Nanobody variants against a DUF4939 domain-containing protein

The target is a DUF4939 domain-containing protein from Denticeps clupeoides.

Target sequence: HDLRLPLTLIATPESRMSTLAGLAPPPLYDGDSKSCRGFITQCRLLLRLQAAHLPDEETAVAYIITRLTGRALDWVTPLVERRDPICLSVPAFLDRLQTVFQGETGRRDQDPGPRLQTTPVS

Starting nanobody, numbered sequentially along the chain: EVQLLESGGGEVQPGGSLRLSCAASGFTFSDYTMHWYRQAPGKQREWVSTINRRGVTSYAESVKGRFTISRDNAKNTLYLQMSSLRAEDTAVYYCARQDKGIYEIDVWGQGTLVTVKP

A model of the two together, with the target as the first chain:
């Protein structure tokens, strides 16, 4: 029971959720902005539970991609096809997914009404 | 104790170059994926670049072609070579270590300020 974690490593309680065994795998994600944060949270939890079985970070990102459908799948497909390096980094991939589908908020009514225009991603 | 100490920040003209360094200590540096992040005043911290244990690199779209991440495992040092700097690159730059078990950042450096004067 000798847990000697530095105090700075436990500054956020959320970072300790990896000890929760038995959490369901992430649901499929179709690009809906309202569920983007929840999907990302589920991905983080799954990776904490299964990290020892995913020795390759590219495999971890590939696993996340298998959960994408609809517009999210349409968005990621060209990235996978060209072997975009963002598919090699979990933190980078999840940041990009959040930017594309959750965006800043969409609270500005002068925006053309997109959730987030990410034309430069491709 | 695990530490990341950034250096090399400063003021530079647009179009200029800087090289940031991050000295790592207290852990086996070569076993870890390392990142650069940055945070502009009033903005969220954002990912800039990654280099994994095997030397494979990736970059945020906004810096691709201008920034180069590298590592020297013999010196326990991570680098970010920045060129063609723009005003929007003004930020505090952070070195970050990724936990090898769960793919999350578990150690942050103190940061080094880069200012690109208009």
């Amino acid at each position: 029971h000798d847990l000697r974690l530095p105090l700075t490593l436990i500054a956020t309680p959320e970072s300790r959720m990896s000890t929760l065994a038995g959490l369901a795998p992430p649901p499929l994600y179709d690009g809906d902005s309202k569920s983007c944060r929840g999907f990302i949270t589920q991905c983080r939890l799954l990776l904490r539970l299964q990290a020892a079985h995913l020795p390759d970070e590219e495999t971890a990102v590939a696993y996340i991609i298998t959960r994408l459908t609809g517009r999210a799948l349409d968005w990621v497909t060209p990235l996978v096809e060209r072997r975009d390096p963002i598919c090699l980094s979990v933190p980078a991939f999840l940041d990009r997914l959040q930017t594309v589908f959750q965006g800043e908020t969409g609270r500005r009514d002068q925006d053309p009404g997109p959730r987030l225009q990410t034309t430069p991603v491709s | 104790e695990v530490q990341l100490l950034e250096s090399g920040g400063g003021e530079v003209q647009p179009g200029g170059s800087l090289r940031l360094s991050c000295a790592a200590s207290g852990f086996t540096f070569s076993d870890y994926t390392m990142h650069w992040y940055r945070q502009a005043p009033g903005k969220q911290r954002e990912w800039v670049s990654t280099i994994n244990r095997r030397g494979v690199t990736s970059y945020a779209e906004s810096v691709k072609g201008r920034f180069t991440i590298s590592r020297d495992n013999a010196k326990n040092t991570l680098y970010l070579q920045m060129s063609s700097l723009r005003a929007e690159d003004t930020a505090v730059y952070y070195c970050a270590r990724q936990d090898k078990g769960i793919y999350e950042i578990d150690v942050w450096g103190q940061g080094t300020l880069v200012t690109v004067k208009p």

All structures and changes in binding described here are computed predictions, not laboratory measurements.

1. What does Y103K, in the binder's CDR3, do to the starting design? Predicted affinity is much lower. Tyr103 rests against the target's Glu57, Ala60 and Val90, whereas the lysine variant cannot be placed reliably on the target. A positive charge might seem a good partner for that glutamate, but the site probably needs the broad surface of the ring. The starting sequence remains the working design, the one on which each mutation is made.

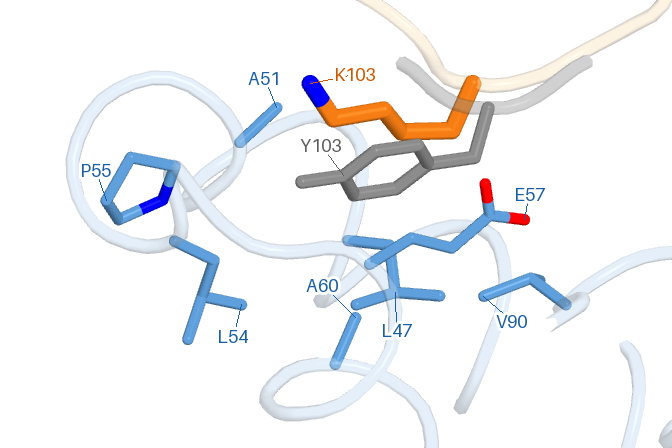
Y103K laid onto the earlier pose, with the old side chain in gray, the new one in orange, and target residues including Glu57, Ala60 and Val90 in blue. Only one of the repeated predictions is pictured each time, with dashes for its possible hydrogen bonds; the text follows the consensus of the predictions, so the two can differ.

2. How does the CDR3 mutation D106A fare? It lowers predicted affinity sharply and is dropped. The binder's Asp106 has no consistent contact with the target, yet with alanine there, no dependable binding arrangement emerges. The contacts do not explain this, though the aspartate may help hold CDR3 in shape.

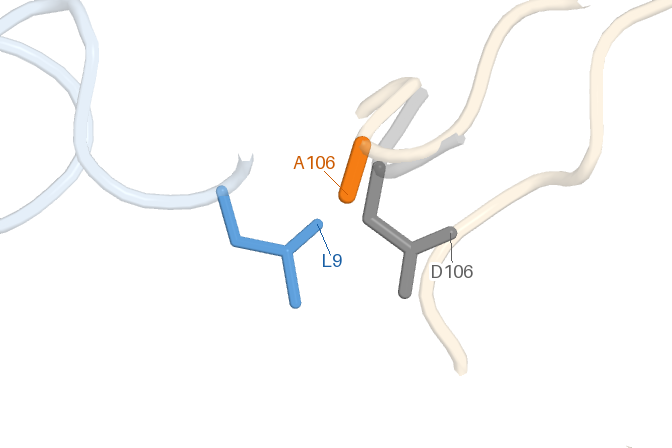
D106A laid onto the earlier pose, with the target's Leu9.

3. What follows from H35L in CDR1? Predicted affinity is far lower, so histidine stays. The binder's His35 lies against Pro91, in a target helix, and the leucine variant has no clear position on the target. Flat rings often pack well against proline, and a branched aliphatic side chain may be a poor substitute despite being more hydrophobic.

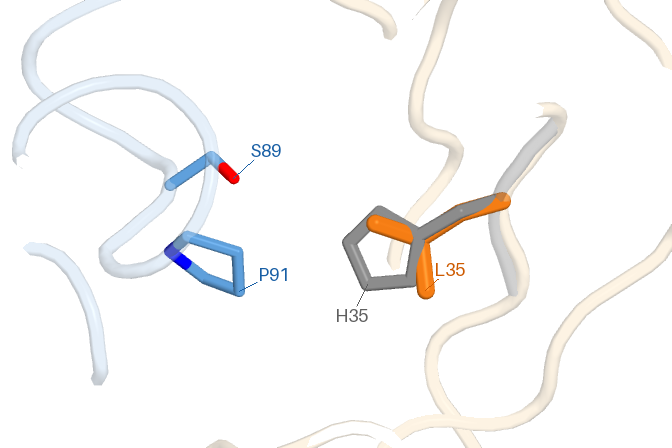
H35L overlaid on the earlier pose, with the target's Ser89 and Pro91.

4. Where does S58H, in CDR2, rank against the working design? Its predicted affinity is much lower. The binder's small Ser58 sits against the target's Pro85, while with histidine the modelled complex becomes uncertain. A rigid, polar ring may fit this spot badly, and the mutation is set aside.

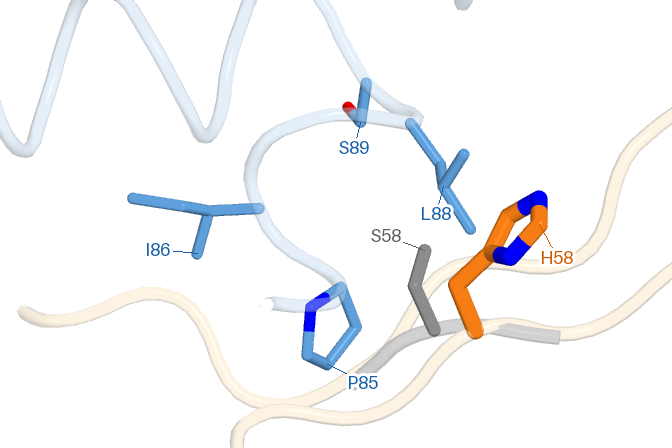
S58H with the target's Pro85, Ile86, Leu88 and Ser89.

5. What happens with Y103T? Predicted affinity falls a long way, and the binder keeps Tyr103. No trustworthy pose replaces the one in which tyrosine meets the target's Glu57, Ala60 and Val90. Threonine has a hydroxyl too, but is probably too short to span those residues. Together with round 1, this suggests that the large aromatic ring matters.

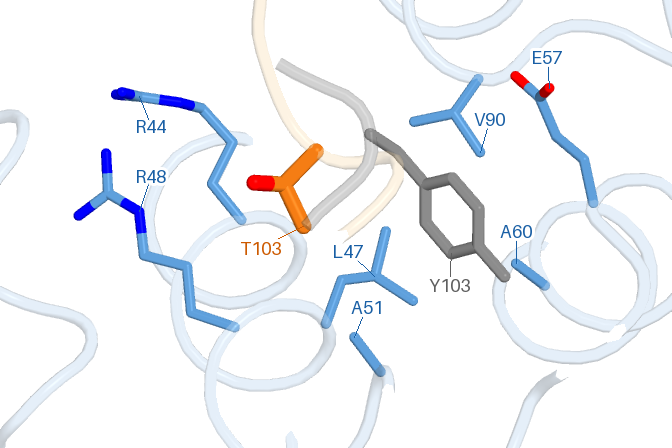
Y103T laid onto the earlier pose, with target residues including Glu57, Ala60 and Val90.

6. How does S58W compare with the working design? It is far lower in predicted affinity and is not kept. Serine fits against the target's Pro85, but the tryptophan variant finds no convincing placement. As with histidine, the likely difficulty is accommodating a rigid ring, here a much larger one.

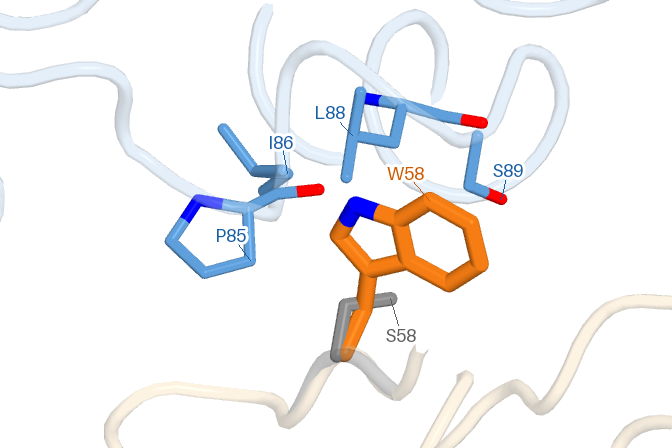
S58W overlaid on the earlier pose, with the target's Pro85, Ile86, Leu88 and Ser89.

7. What is the effect of T57E in the binder's CDR2? Predicted affinity is higher, and this variant becomes the working design. The old threonine only grazes the target's Pro85, and the new glutamate does the same, although the binder shifts on the target. The added negative charge has no evident partner, so the local contacts leave the gain unexplained. It may come from the change in overall seating.

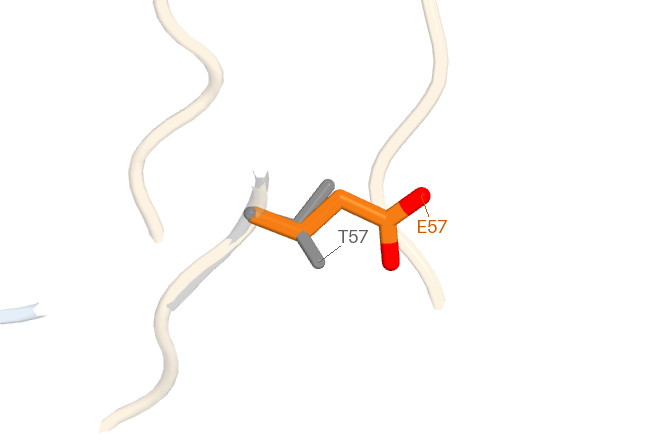
T57E with the old binder laid onto the new pose and no target residue near enough to draw.

8. What does G101Y in CDR3 bring? Predicted affinity is much lower, so glycine stays. The binder's Gly101 just brushes the target's Ala51, and with tyrosine the binding arrangement is poorly defined. Glycine allows backbone shapes that other residues resist, but so light a contact gives no firm explanation for the loss.

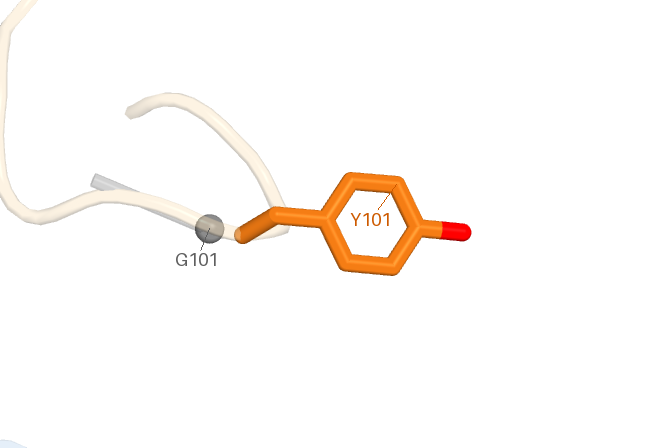
G101Y, with no target residue close enough to show.

9. How does the design respond to T33A in CDR1? Predicted affinity rises, and T33A joins T57E in the working design. The binder's Thr33 has a marginal contact with the target's Glu57, while alanine has no consistent contact at all. Trimming the side chain may make room near that glutamate, which the binder's Gln98 and Tyr103 also engage, but no new contact at position 33 accounts for the gain.

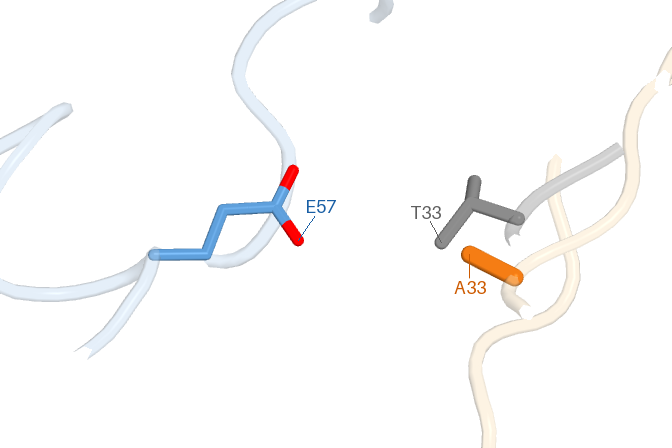
T33A with the target's Glu57.

10. What comes of N52D in CDR2? Predicted affinity is far lower, and the mutation is discarded. The binder's Asn52 lightly touches the target's Leu88; aspartate has no steady partner, and the binder moves. Its Tyr37 now packs against and hydrogen-bonds to the target's Asp95, and its Lys64 leaves the like-charged target Arg96 for a salt bridge with target Asp84. In exchange, binder Ser58 loses its packing against target Ile86, and binder Glu61 loses its salt bridge to Arg96. Those losses may outweigh the gains, so new contacts alone are a poor guide to the outcome.

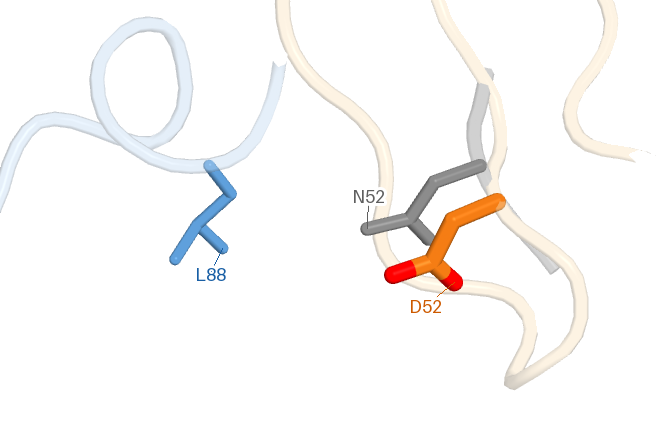
N52D with the target's Leu88.

11. Does I105L, in CDR3, change the prediction? Yes, predicted affinity is much lower, and the binder keeps Ile105. That residue makes no regular contact with the target, yet the leucine variant cannot be positioned with confidence. The contacts offer no reason, although moving the side chain's branch point could alter how the loop is supported.

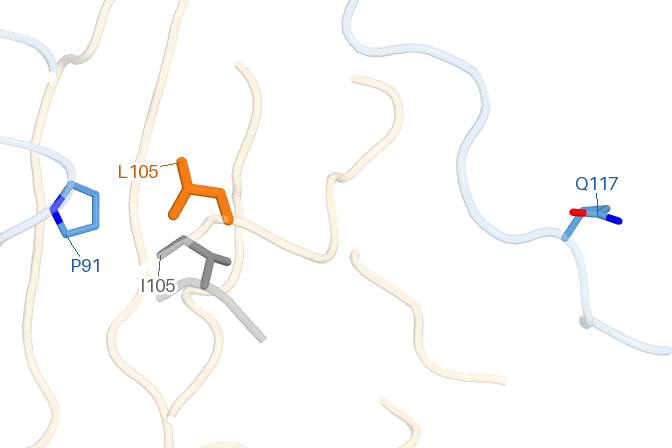
I105L with the target's Pro91 and Gln117.

12. How does V56R in CDR2 turn out? It gives a far lower predicted affinity and is left behind. The binder's Val56 skims the target's Pro85 and Leu88, whereas the arginine variant has no settled pose. Both target residues are nonpolar, so a long, charged side chain plausibly suits them less than a compact hydrocarbon.

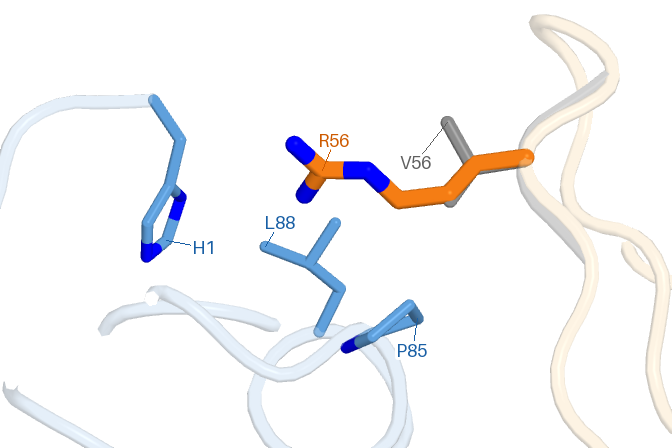
V56R laid onto the earlier pose, with the target's His1, Pro85 and Leu88.

13. What does S58I do? Predicted affinity is higher, and the working design now carries T33A, T57E and S58I. Going into this round, the binder's Ser58 lies against both Pro85 and Ile86 of the target. Isoleucine keeps those partners as the binder adjusts its position. It probably offers them more nonpolar surface than serine, without the rigid ring of histidine or tryptophan.

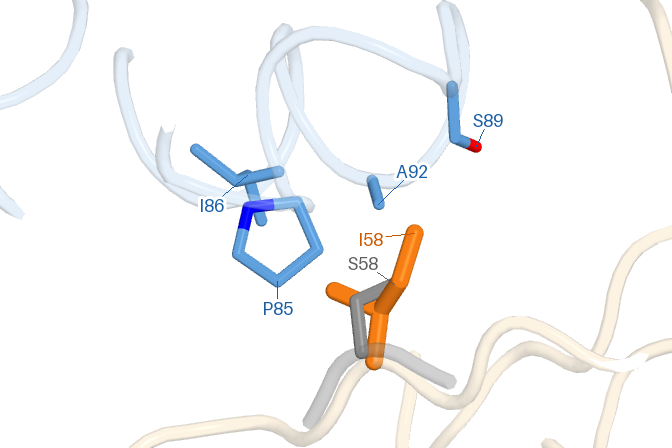
S58I with the target's Pro85, Ile86, Ser89 and Ala92.

14. Where does Q98H, in CDR3, rank? Predicted affinity is much lower, so glutamine remains. The binder's Gln98 hydrogen-bonds to the target's Glu57 and rests against its Pro91, while histidine yields no reliable complex. Histidine can also donate a hydrogen bond, but its stiffer side chain may be unable to serve both partners at once.

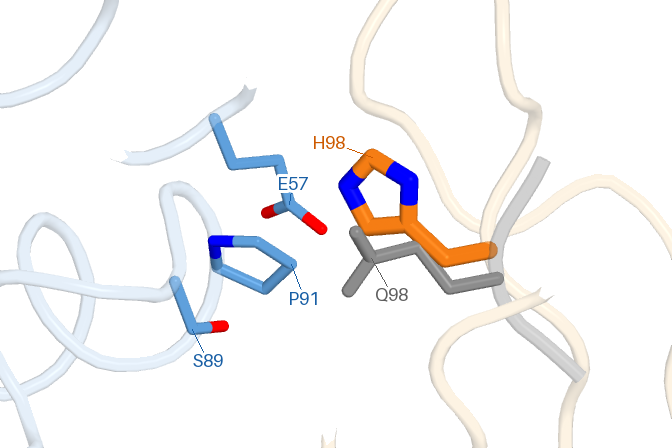
Q98H with the target's Glu57, Ser89 and Pro91.

15. What is the result of I58Y? Predicted affinity drops steeply, and the binder retains Ile58. Its packing against the target's Pro85 and Ile86 gives way to an uncertain placement of the whole binder. Tyrosine thus behaves as histidine and tryptophan do in the starting design, supporting the inference that aromatic rings fit poorly here.

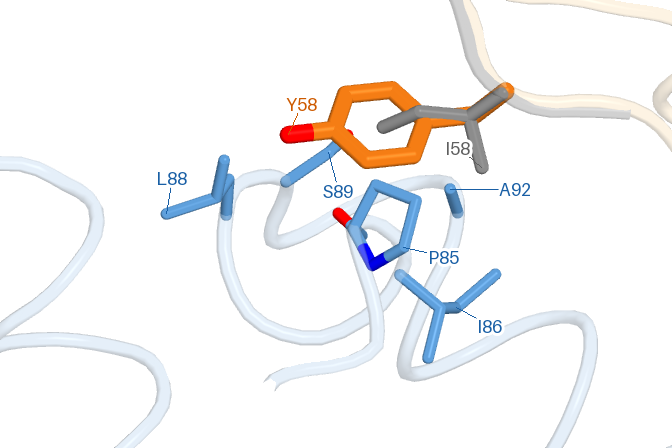
I58Y overlaid on the earlier pose, with target residues including Pro85, Ile86 and Leu88.

16. How does G101Y fare in the present working design? Predicted affinity is about the same, and the mutation is not adopted. Like glycine, tyrosine only brushes the target's Ala51, though the pose shifts. The same mutation is very costly in round 8, before T33A and S58I are present. Together they may make the interface more tolerant, but their separate parts in this are untested.

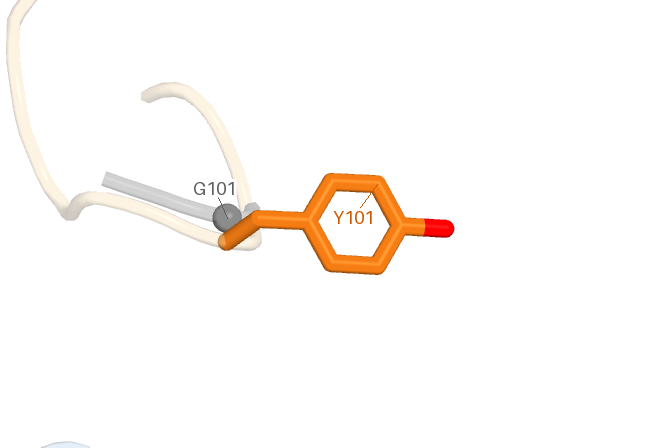
G101Y, with no target residue within drawing distance.

17. What about G101I? Predicted affinity is essentially unchanged, so the working design keeps glycine. In place of the faint contact with the target's Ala51, isoleucine packs against the neighbouring Ala52. Alanine offers little surface to bury, which may be why the added contact brings no clear benefit.

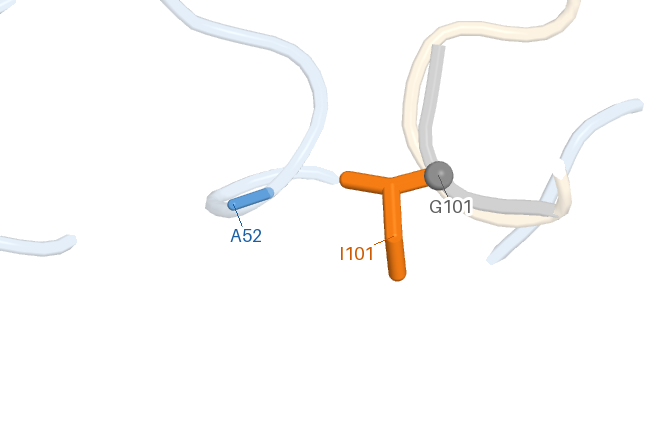
G101I with the target's Ala52.

18. How does G101K compare? It leaves predicted affinity roughly level, and glycine again stays. The binder shifts, but lysine merely grazes the target's Ala51, as glycine does. With aromatic, aliphatic and charged side chains all ranking alike, position 101 appears to contribute little directly in this working design.

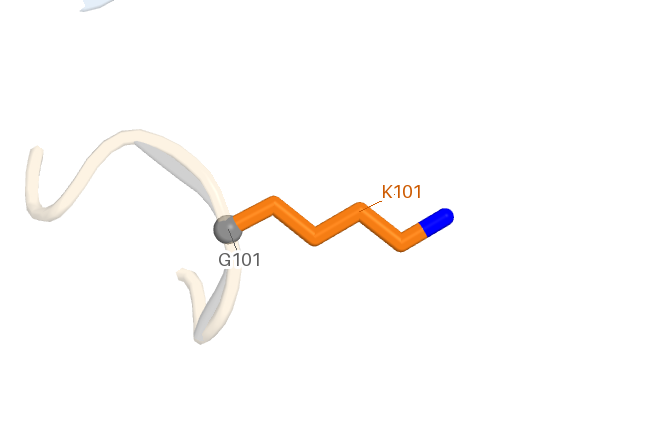
G101K, with no target residue near enough to draw.

The best design in the series is the one from round 13, carrying T33A, T57E and S58I. Its predicted affinity is much higher than that of the start, and its interface is modelled with confidence.

Final sequence: EVQLLESGGGEVQPGGSLRLSCAASGFTFSDYAMHWYRQAPGKQREWVSTINRRGVEIYAESVKGRFTISRDNAKNTLYLQMSSLRAEDTAVYYCARQDKGIYEIDVWGQGTLVTVKP

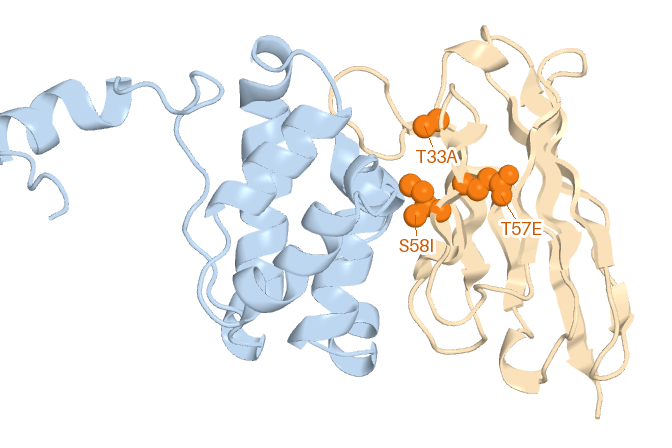
The whole final complex, with the target in pale blue, the binder in pale orange, and the side chains changed by T33A, T57E and S58I as orange spheres.

The predictions favor a binder whose CDR3 meets the target's Glu57 with two residues. Tyr103 hydrogen-bonds to that glutamate's backbone and packs against it and the target's Ala60 and Val90. Gln98 supplies a flexible amide for another hydrogen bond and, with the ring of His35 from CDR1, lies against the target's Pro91. In CDR2, the preference is for branched, nonpolar side chains: Ile58 against the target's Pro85 and Ile86, and Val56 against its Leu88. Alanine at binder position 33 and glutamate at binder position 57 are each favored over threonine, for reasons the contacts leave open.

Other binder residues take part in the final interface but are never varied, so their individual worth is untested. Ile102 and Glu104 pack against the target's Arg48, with Glu104 also forming a salt bridge to it. Trp47 covers the target's Ile86, Ala92 and Asp95. The target's Arg96 forms a salt bridge with binder Glu61 and a hydrogen bond with the backbone of binder Tyr59, although the binder's like-charged Lys64 is close by. The binder's Gln44 and Glu46 meet the target's Arg108 and Arg107, respectively.

In the binder, the predictions argue against aromatic rings at position 58, arginine at 56, aspartate at 52, and the tested replacements of His35, Gln98 and Tyr103. They also favor keeping Ile105 and Asp106, even though neither has a steady target contact. Position 101 tolerates varied side chains once the three retained mutations are in place, but none of those tried raises predicted affinity.